The target was a lytic cellulose monooxygenase (C4-dehydrogenating) from Dothideomycetes. The binding site consisted mostly of loops, combining a hydrophobic stretch near the N-terminus with histidines, lysines and a tyrosine.

Target sequence: MFSLVTQLALALAPSFCLAHYTLGITTISTNTSAEWQYVRMTENHYNSAPLEDPSLPAIRCFEDPSLPKTSVATMAAGSNIAFKASNTIGHPGPILFYMAKAPEDTDISTWKADGEVWFKIYEKGATVDSTGVHFQTGMDSINATIPANVPAGDYLVRAEHIGLHKMKKPQFYIGCAQVRVTGGGSGTPGPLVAFPGAYEMDNAGISFNLYGSPVIPYPIPGPAVWKG

Starting minibinder, 87 residues: MYKVRVKNEKNEIIVPMEGLSEKESAEKQLEILEKAKEEIFKKAKELGVTDLSGSPIEVYEDGEWEPRARRGAKDEEELLNLLKNLF

In silico complex, binder last:
Amino acid sequence: MFSLVTQLALALAPSFCLAHYTLGITTISTNTSAEWQYVRMTENHYNSAPLEDPSLPAIRCFEDPSLPKTSVATMAAGSNIAFKASNTIGHPGPILFYMAKAPEDTDISTWKADGEVWFKIYEKGATVDSTGVHFQTGMDSINATIPANVPAGDYLVRAEHIGLHKMKKPQFYIGCAQVRVTGGGSGTPGPLVAFPGAYEMDNAGISFNLYGSPVIPYPIPGPAVWKG
Amino acid sequence: MYKVRVKNEKNEIIVPMEGLSEKESAEKQLEILEKAKEEIFKKAKELGVTDLSGSPIEVYEDGEWEPRARRGAKDEEELLNLLKNLF
């Protein structure tokens, strides 16, 4: 059966002019998902535009709850999850990953994850030298390892890249994957923060002047990484 | 309307980005960026500038010039990619 999927893929030929993207495709082990299979569909699904206001509820998962619910992937604690960007990530800025554990017997596809339920599992900031503040750019995906000691259960995994190229005008690119974590341990994740709440516009890592003199180190926003 | 400014020690190159917006198709956005890239290099050649890689870039947005890159690009491919990343 020749599928319409091949024709749809060709109709989506990459015309990535501005460096904006979605994070709607996951890879767990060697299994790469369909777009929006395990990531909650985001408000920017049609135009890839960033979120620019960290005080909005959208900072949590950037989701549009009027869109179809997505599925839950199963993965082992200690394994890697990657989020593929729809366009090459060219903006300077940090990479940040958080998790939030859904309560027992909660349908994660409808769980709002509001309140202080989020802990950080990964951060990558910048290096600094006499020529500037340097972030990794040019990648097509961002990834993190699920902490081996995390309790088993259903989680949101929040992948984030913050574009800092516009002075004091951050661009947030966010995707939340719905995952069932198996194995794991008896760790107590923390510190826990809320989205919105963890980021304020006047935070030094949110409203950062990448072009200032003297060159200063980048202060990564959010709580300390839980080392599990 | 966006404009791009590429400066060197003695000169500056200013090129308009007529019609650039998120509401335009990706194809139209690329066309605008390609034209800006070509004009930047044309003006650099007219000024005798052989290397723009050391030249900071600013964008005119909402009535002000704002810095967007500490360094420019050494060739057209690099410049096009850099222009895409200014926004």

The site included target residues P14 to H20, G90 and H91, H165 to Q171, and the loop around Y211. The binder's first helix lay against target C17 and L18, its third and fourth strands faced K166, K169 and Y211, and its C-terminal end reached H20, H91 and Q171. All structures and outcomes described here were computed, and none was tested in the laboratory.

## Trial 1: R68W

Binder R68, in the fourth strand, rested against target K166 despite their like charges, and its backbone hydrogen-bonded to target Y211. With tryptophan there, the design scored below the parent sequence. W68 kept the backbone bond and leaned on target H165 instead, while binder E22 and R70 lost hydrogen bonds to target H20 and L210, respectively. Accommodating the ring may have cost more than removing the repulsion gained.

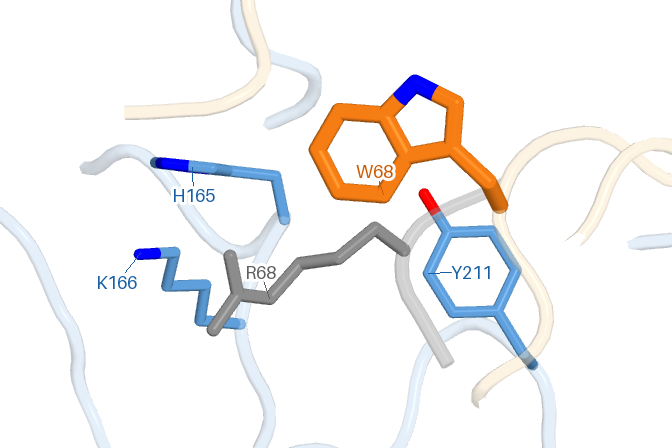
R68W is shown with the old side chain in gray, the new one in orange, and target H165, K166 and Y211 in blue. In every panel, a dashed line is a polar contact in that particular model; a bond that most other predictions lack is treated as absent in the text.

## Trial 2: E27T and N85S

Binder E27 had no lasting target contact, whereas N85, in the second helix, touched target A19 and G90 and made a backbone hydrogen bond to H91. The pair was disfavored by the calculation. S85 retained target G90 and H91 but no longer reached A19, a possible cause that could not be separated from E27T.

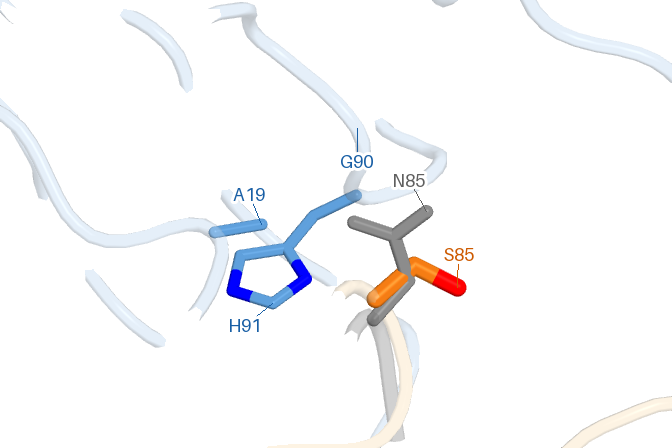
N85S is shown with target A19, G90 and H91.

## Trial 3: L33V and R68Y

Binder L33, in the first helix, contacted target C17, and R68 met target K166 and Y211. Predicted binding was weaker. The binder shifted, with V33 losing its contact and Y68 lying against target Y211 instead of K166. Target C17 also lost binder L30 and K84, and new contacts with target L18 apparently did not compensate.

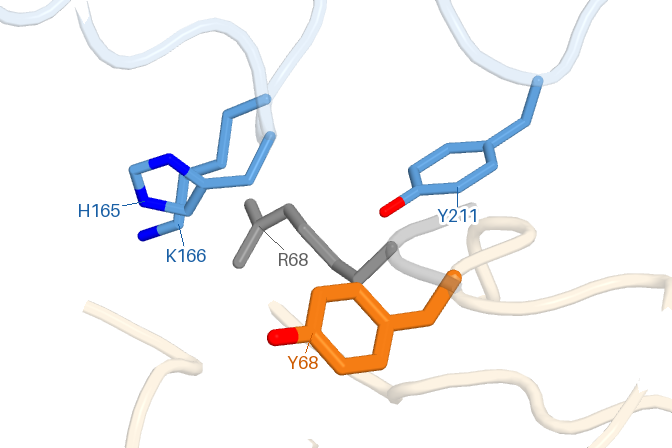
R68Y is shown with target H165, K166 and Y211.

## Trial 4: Q29N and R68L

Binder Q29, in the first helix, lay across target C17 and L18, while R68 sat between target K166 and Y211. The variant ranked far lower and could not be placed reliably on the target. Either the shorter amide or the loss of arginine's long side chain might have removed needed packing.

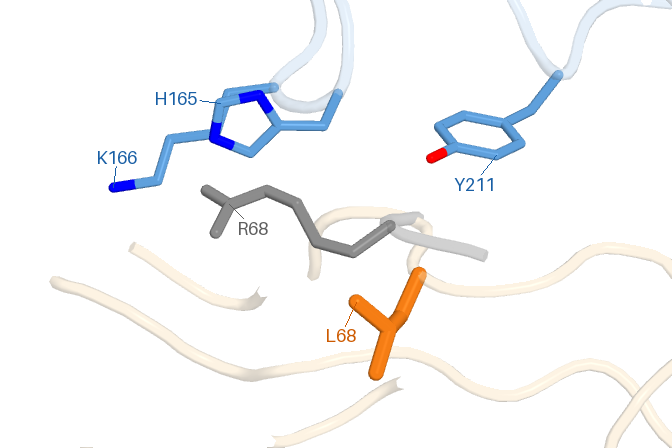
R68L appears beside target H165, K166 and Y211.

## Trial 5: L33K and E66Y

Binder L33 touched target C17, and E66, in the fourth strand, formed a salt bridge with target K169. The calculation strongly disfavored the replacements and gave no dependable binding arrangement. Putting a charge at a hydrophobic contact and removing an ion pair were both plausible causes.

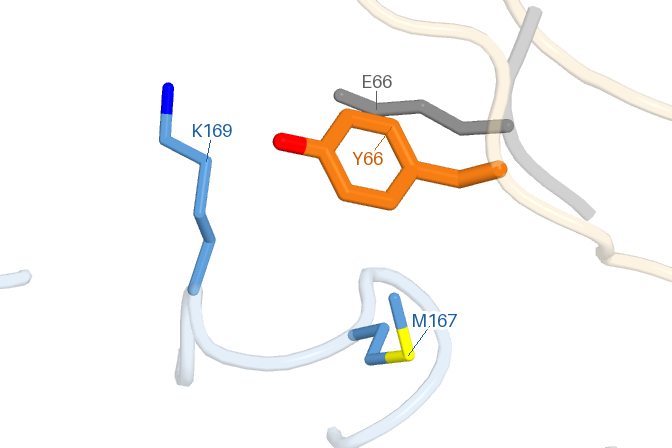
E66Y is shown with target M167 and K169.

## Trial 6: A26P and P67K

Binder A26, at the start of the first helix, grazed target S15 and C17, and P67, in the fourth strand, rested on target Y211. The variant scored about level with the parent sequence and was not kept. P26 contacted target S15 and F16, while K67 still met Y211, perhaps because lysine's aliphatic stem could stand in for the proline ring.

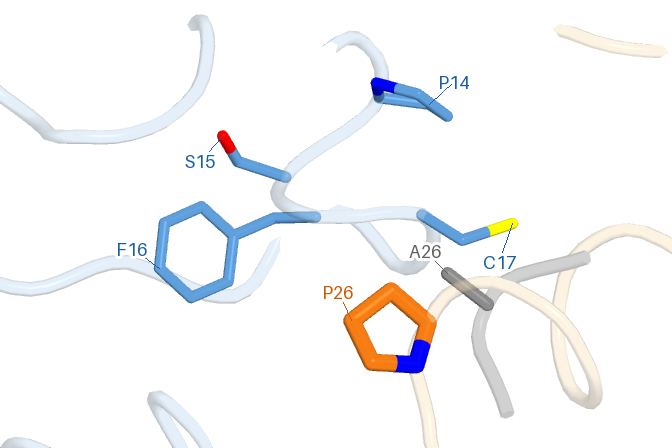
A26P is shown with target P14, S15, F16 and C17.

## Trial 7: E24Q and R71K

Neither of the binder's loop residues E24 and R71 contacted the target consistently. Predicted binding was essentially unchanged, and the parent sequence stayed. The replacements also made no lasting contact, which probably explained their tolerance, although binder E22 lost its hydrogen bond to target H20.

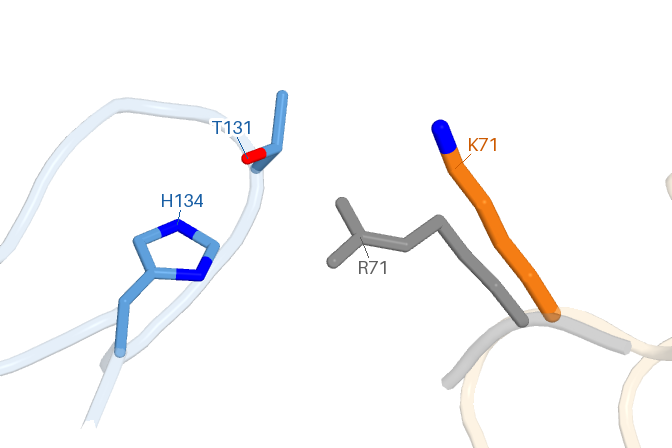
R71K is shown with target T131 and H134.

## Trial 8: N85F

Binder N85, which touched target A19 and G90 and bonded to H91 through its backbone, was mutated on its own. The design ranked lower. F85 kept the same partners and the same hydrogen bond, so the contacts did not explain the decline.

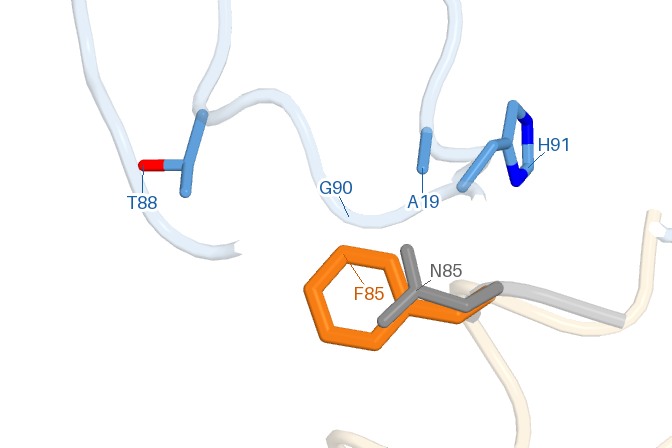
N85F is shown with target A19, T88, G90 and H91.

## Trial 9: E61N and E66D

Binder E61, in the third strand, formed a salt bridge with target K166, as binder E66 did with target K169. Predicted binding was much weaker, and the binder's position became uncertain. Asparagine removed one charge and aspartate shortened the reach of the other, so poorer pairing with the lysines was a likely cause, though neither mutation was isolated.

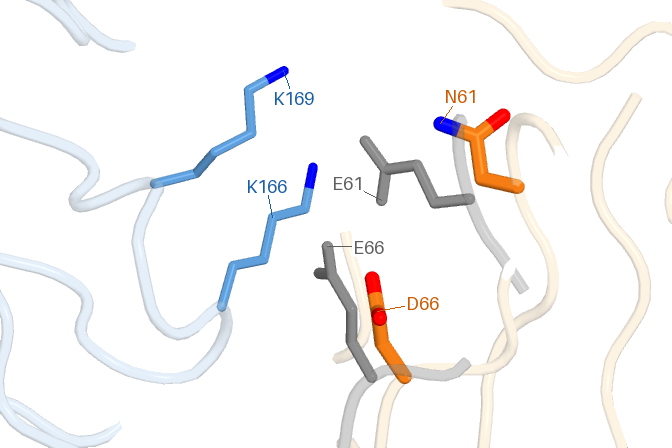
E61N and E66D are shown with target K166 and K169.

## Trial 10: K84R and L86R

Binder K84, in the second helix, touched target C17 and shared a backbone hydrogen bond with A19, while binder L86 only brushed target H165 and K166. The variant scored far below the parent sequence, with no trustworthy model of the complex. R86 may have been unwelcome near the positive target K166, or the binder may have needed leucine for its own packing.

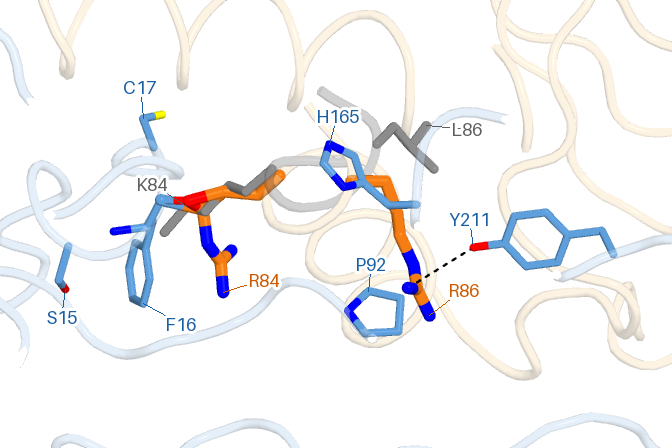
K84R and L86R are shown with target S15, F16, C17, P92, H165 and Y211.

## Trial 11: R71L

Binder R71, which had no regular partner on the target, became leucine. The ranking hardly moved, and the mutation was not adopted. L71 also stayed clear of the target. Binder R70 lost its hold on target L210, Y211 and G212, possibly offset by a new salt bridge from binder E61 to target K169 and contact between binder R68 and target H165.

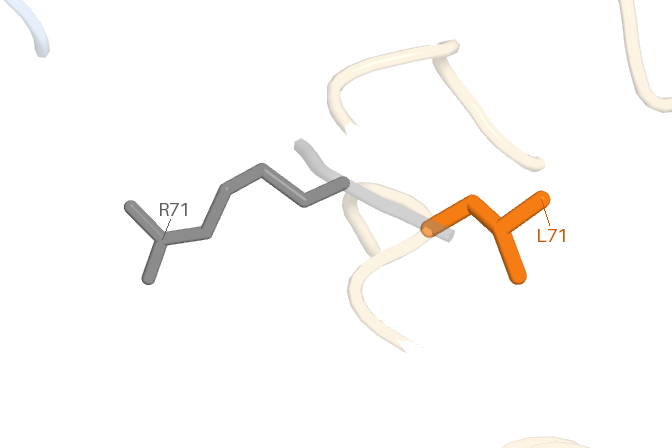
R71L is shown with the old binder superimposed on the new pose and no target residue near enough to draw.

## Trial 12: D62E

Binder D62, in the loop after the third strand, made only glancing contact with target K169. Lengthening it was strongly disfavored by the calculation, which found no reliable placement. So slight a contact did not explain this, especially with the charge preserved. Aspartate often stabilizes turns, and it may have helped position the neighboring strands.

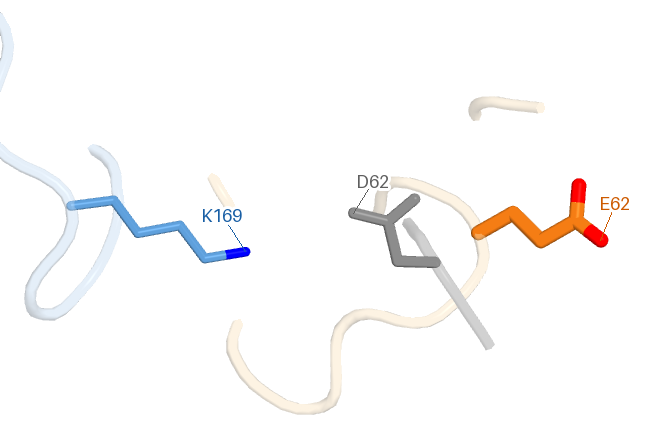
D62E is shown near target K169, with the variant superimposed on the earlier design's pose.

## Trial 13: R68I and F87Y

Binder R68 contacted target K166 and Y211. The binder's terminal F87 lay against target L18, with its backbone hydrogen-bonded to H20 and Q171. The pair ranked far lower and left the binding geometry unresolved. Either a branched side chain at 68 or an added hydroxyl at 87 could have fitted poorly.

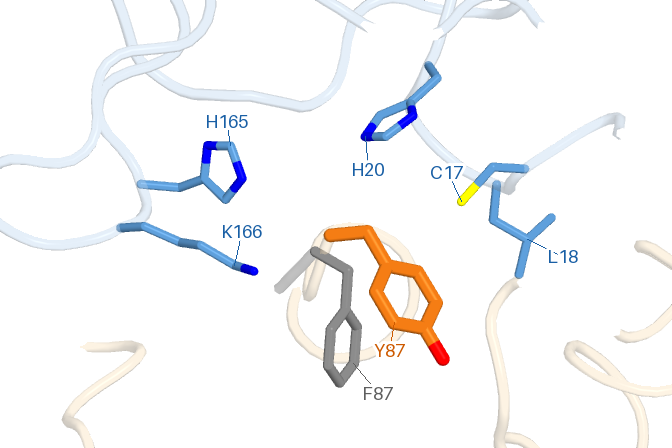
F87Y is shown with target C17, L18, H20, H165 and K166.

## Trial 14: E27T and P67G

Binder E27 had no persistent target contact, and P67 sat against target Y211. Predicted binding was far weaker, with no well-defined complex. Since lysine had been tolerated at 67, glycine's missing side chain or its flexibility was a reasonable suspect. However, E27T had also been present in an earlier disfavored pair and could have contributed.

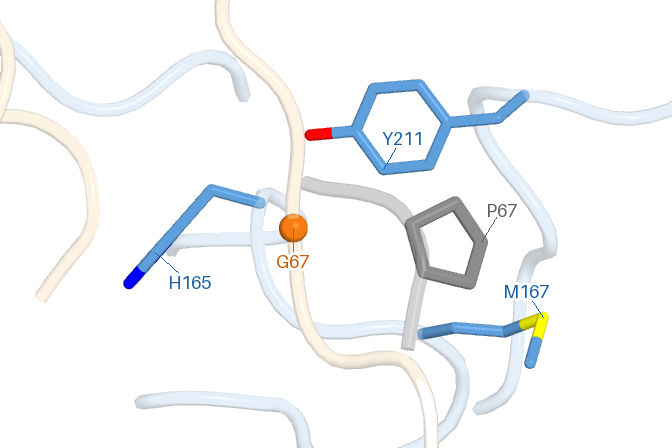
P67G is shown with target H165, M167 and Y211.

## Trial 15: S25L and F87L

Binder S25, in the loop before the first helix, had no stable contact, while F87 touched target L18 and bonded through its backbone to H20 and Q171. The variant scored above the parent sequence and replaced it.

L25 skimmed target P14, S15 and F16. L87 settled against target C17, keeping the backbone bonds and adding one to H165. Binder A26 and Q29 gained interactions with target L18, although binder L30 and K84 left target C17. The smaller leucine may have let the terminus seat more closely, but the gain belonged to the pair.

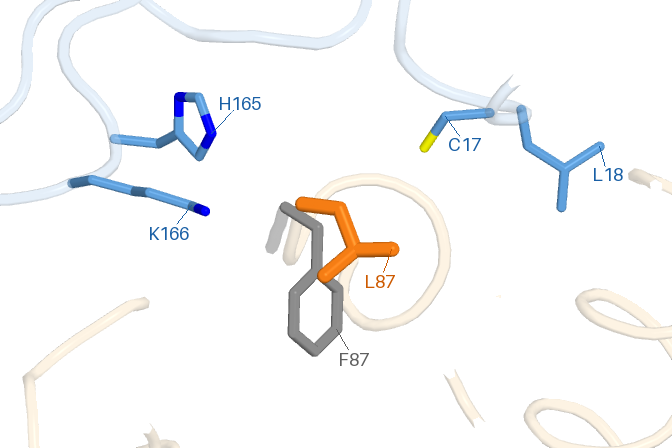
F87L is shown with target C17, L18, H165 and K166.

## Trial 16: K23N

In the parent sequence, now carrying S25L and F87L, binder loop residue K23 made no sustained target contact. Asparagine was favored by the calculation and carried forward. N23 only grazed target F16, and the backbone bond from binder N85 to target H91, seen in the starting design, reappeared. The direct contact explained little, so an effect on loop shape or charge was possible.

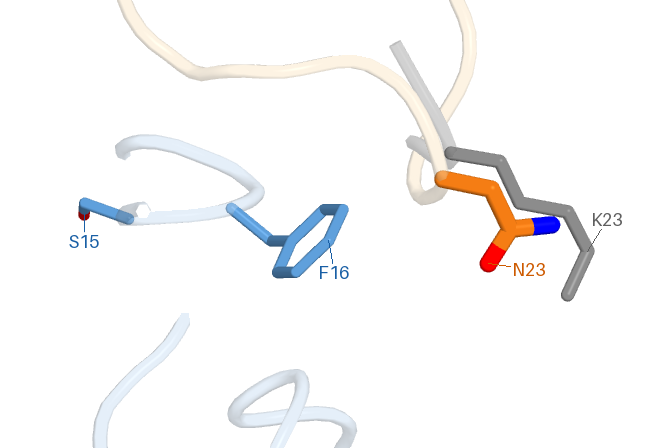
K23N is shown with target S15 and F16.

## Trial 17: R71N and N85F

In this parent sequence, binder R71 touched target T131, while N85 met target G90 and bonded to H91. Predicted binding was stronger, and both mutations were kept.

N71 hydrogen-bonded to the backbone of target T131. F85 spread across target A19, T88 and G90 while preserving the H91 bond. Because N85F alone had been disfavored in the starting design, phenylalanine was not simply better here. Its value may have depended on the accompanying mutations, or R71N may have supplied the gain.

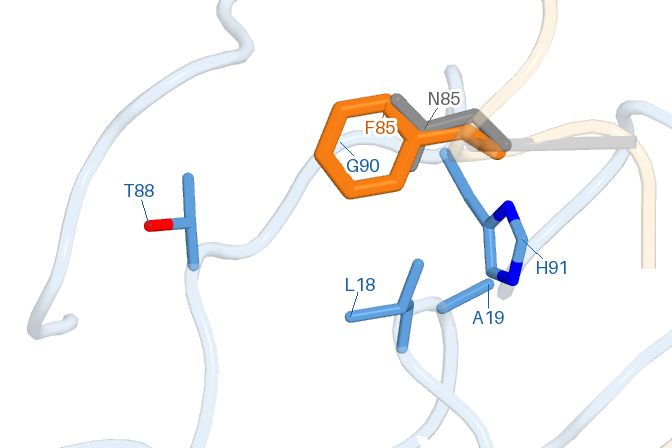
N85F is shown with target L18, A19, T88, G90 and H91.

## Trial 18: E66I and L87Y

Binder E66 by now only brushed target K169, while L87 contacted target C17 and made backbone bonds to H20, H165 and Q171. The variant ranked far lower and was discarded. I66 reached target Y211, but Y87 lost target C17 and H165, and binder L25 and A26 lost contacts with the target's N-terminal stretch. A bulky ring may have unseated the terminus, though the lost charge at 66 could also have mattered.

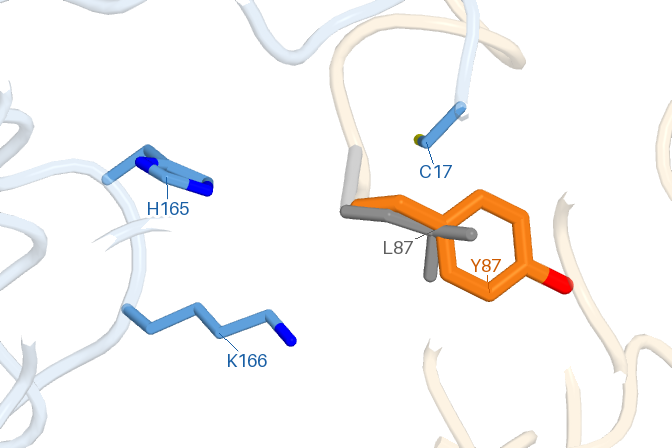
L87Y is shown with target C17, H165 and K166.

## The resulting design

The best design came from trial 17 and carried K23N, S25L, R71N, N85F and F87L. It ranked far higher than the starting design, and its interface was predicted with confidence.

Final sequence: MYKVRVKNEKNEIIVPMEGLSENELAEKQLEILEKAKEEIFKKAKELGVTDLSGSPIEVYEDGEWEPRARNGAKDEEELLNLLKFLL

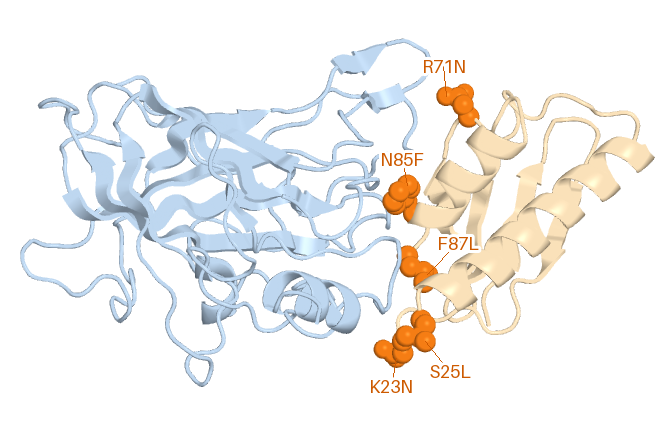
The final complex is shown with the target in pale blue, the binder in pale orange, and side chains that differ from the start as orange spheres.

## What the predictions favored

Along the target's N-terminal stretch, the predictions favored hydrophobic packing combined with hydrogen bonds to the backbone. Binder L25 met target F16, and binder A26, Q29 and L30 gathered around target L18, with A26 and Q29 supplying the bonds. Binder E22 rested on target H20. At the binder's terminus, the favored design had leucine at 87, contacting target C17 while its backbone engaged H20, H165 and Q171. Binder F85 covered target A19, T88 and G90, but was favored only in combination.

Across the rest of the site, the predictions favored an acidic binder residue at 61 opposite target K166, a side chain at 67 able to lie against target Y211, and arginine at 68 despite the nearby positive charge. Polar binder residues R70 and N71 bonded to the target backbone, the former at L210 and G212 and the latter at T131. At the binder's periphery, single mutations supported asparagine over lysine at 23 and aspartate over glutamate at 62.

The calculations argued against replacing binder R68, L33 or E66, and against glycine at 67, tyrosine at 87 and arginines at 84 and 86. Apart from R68W, these warnings came from paired mutations, so each side chain's share of the predicted loss remained uncertain.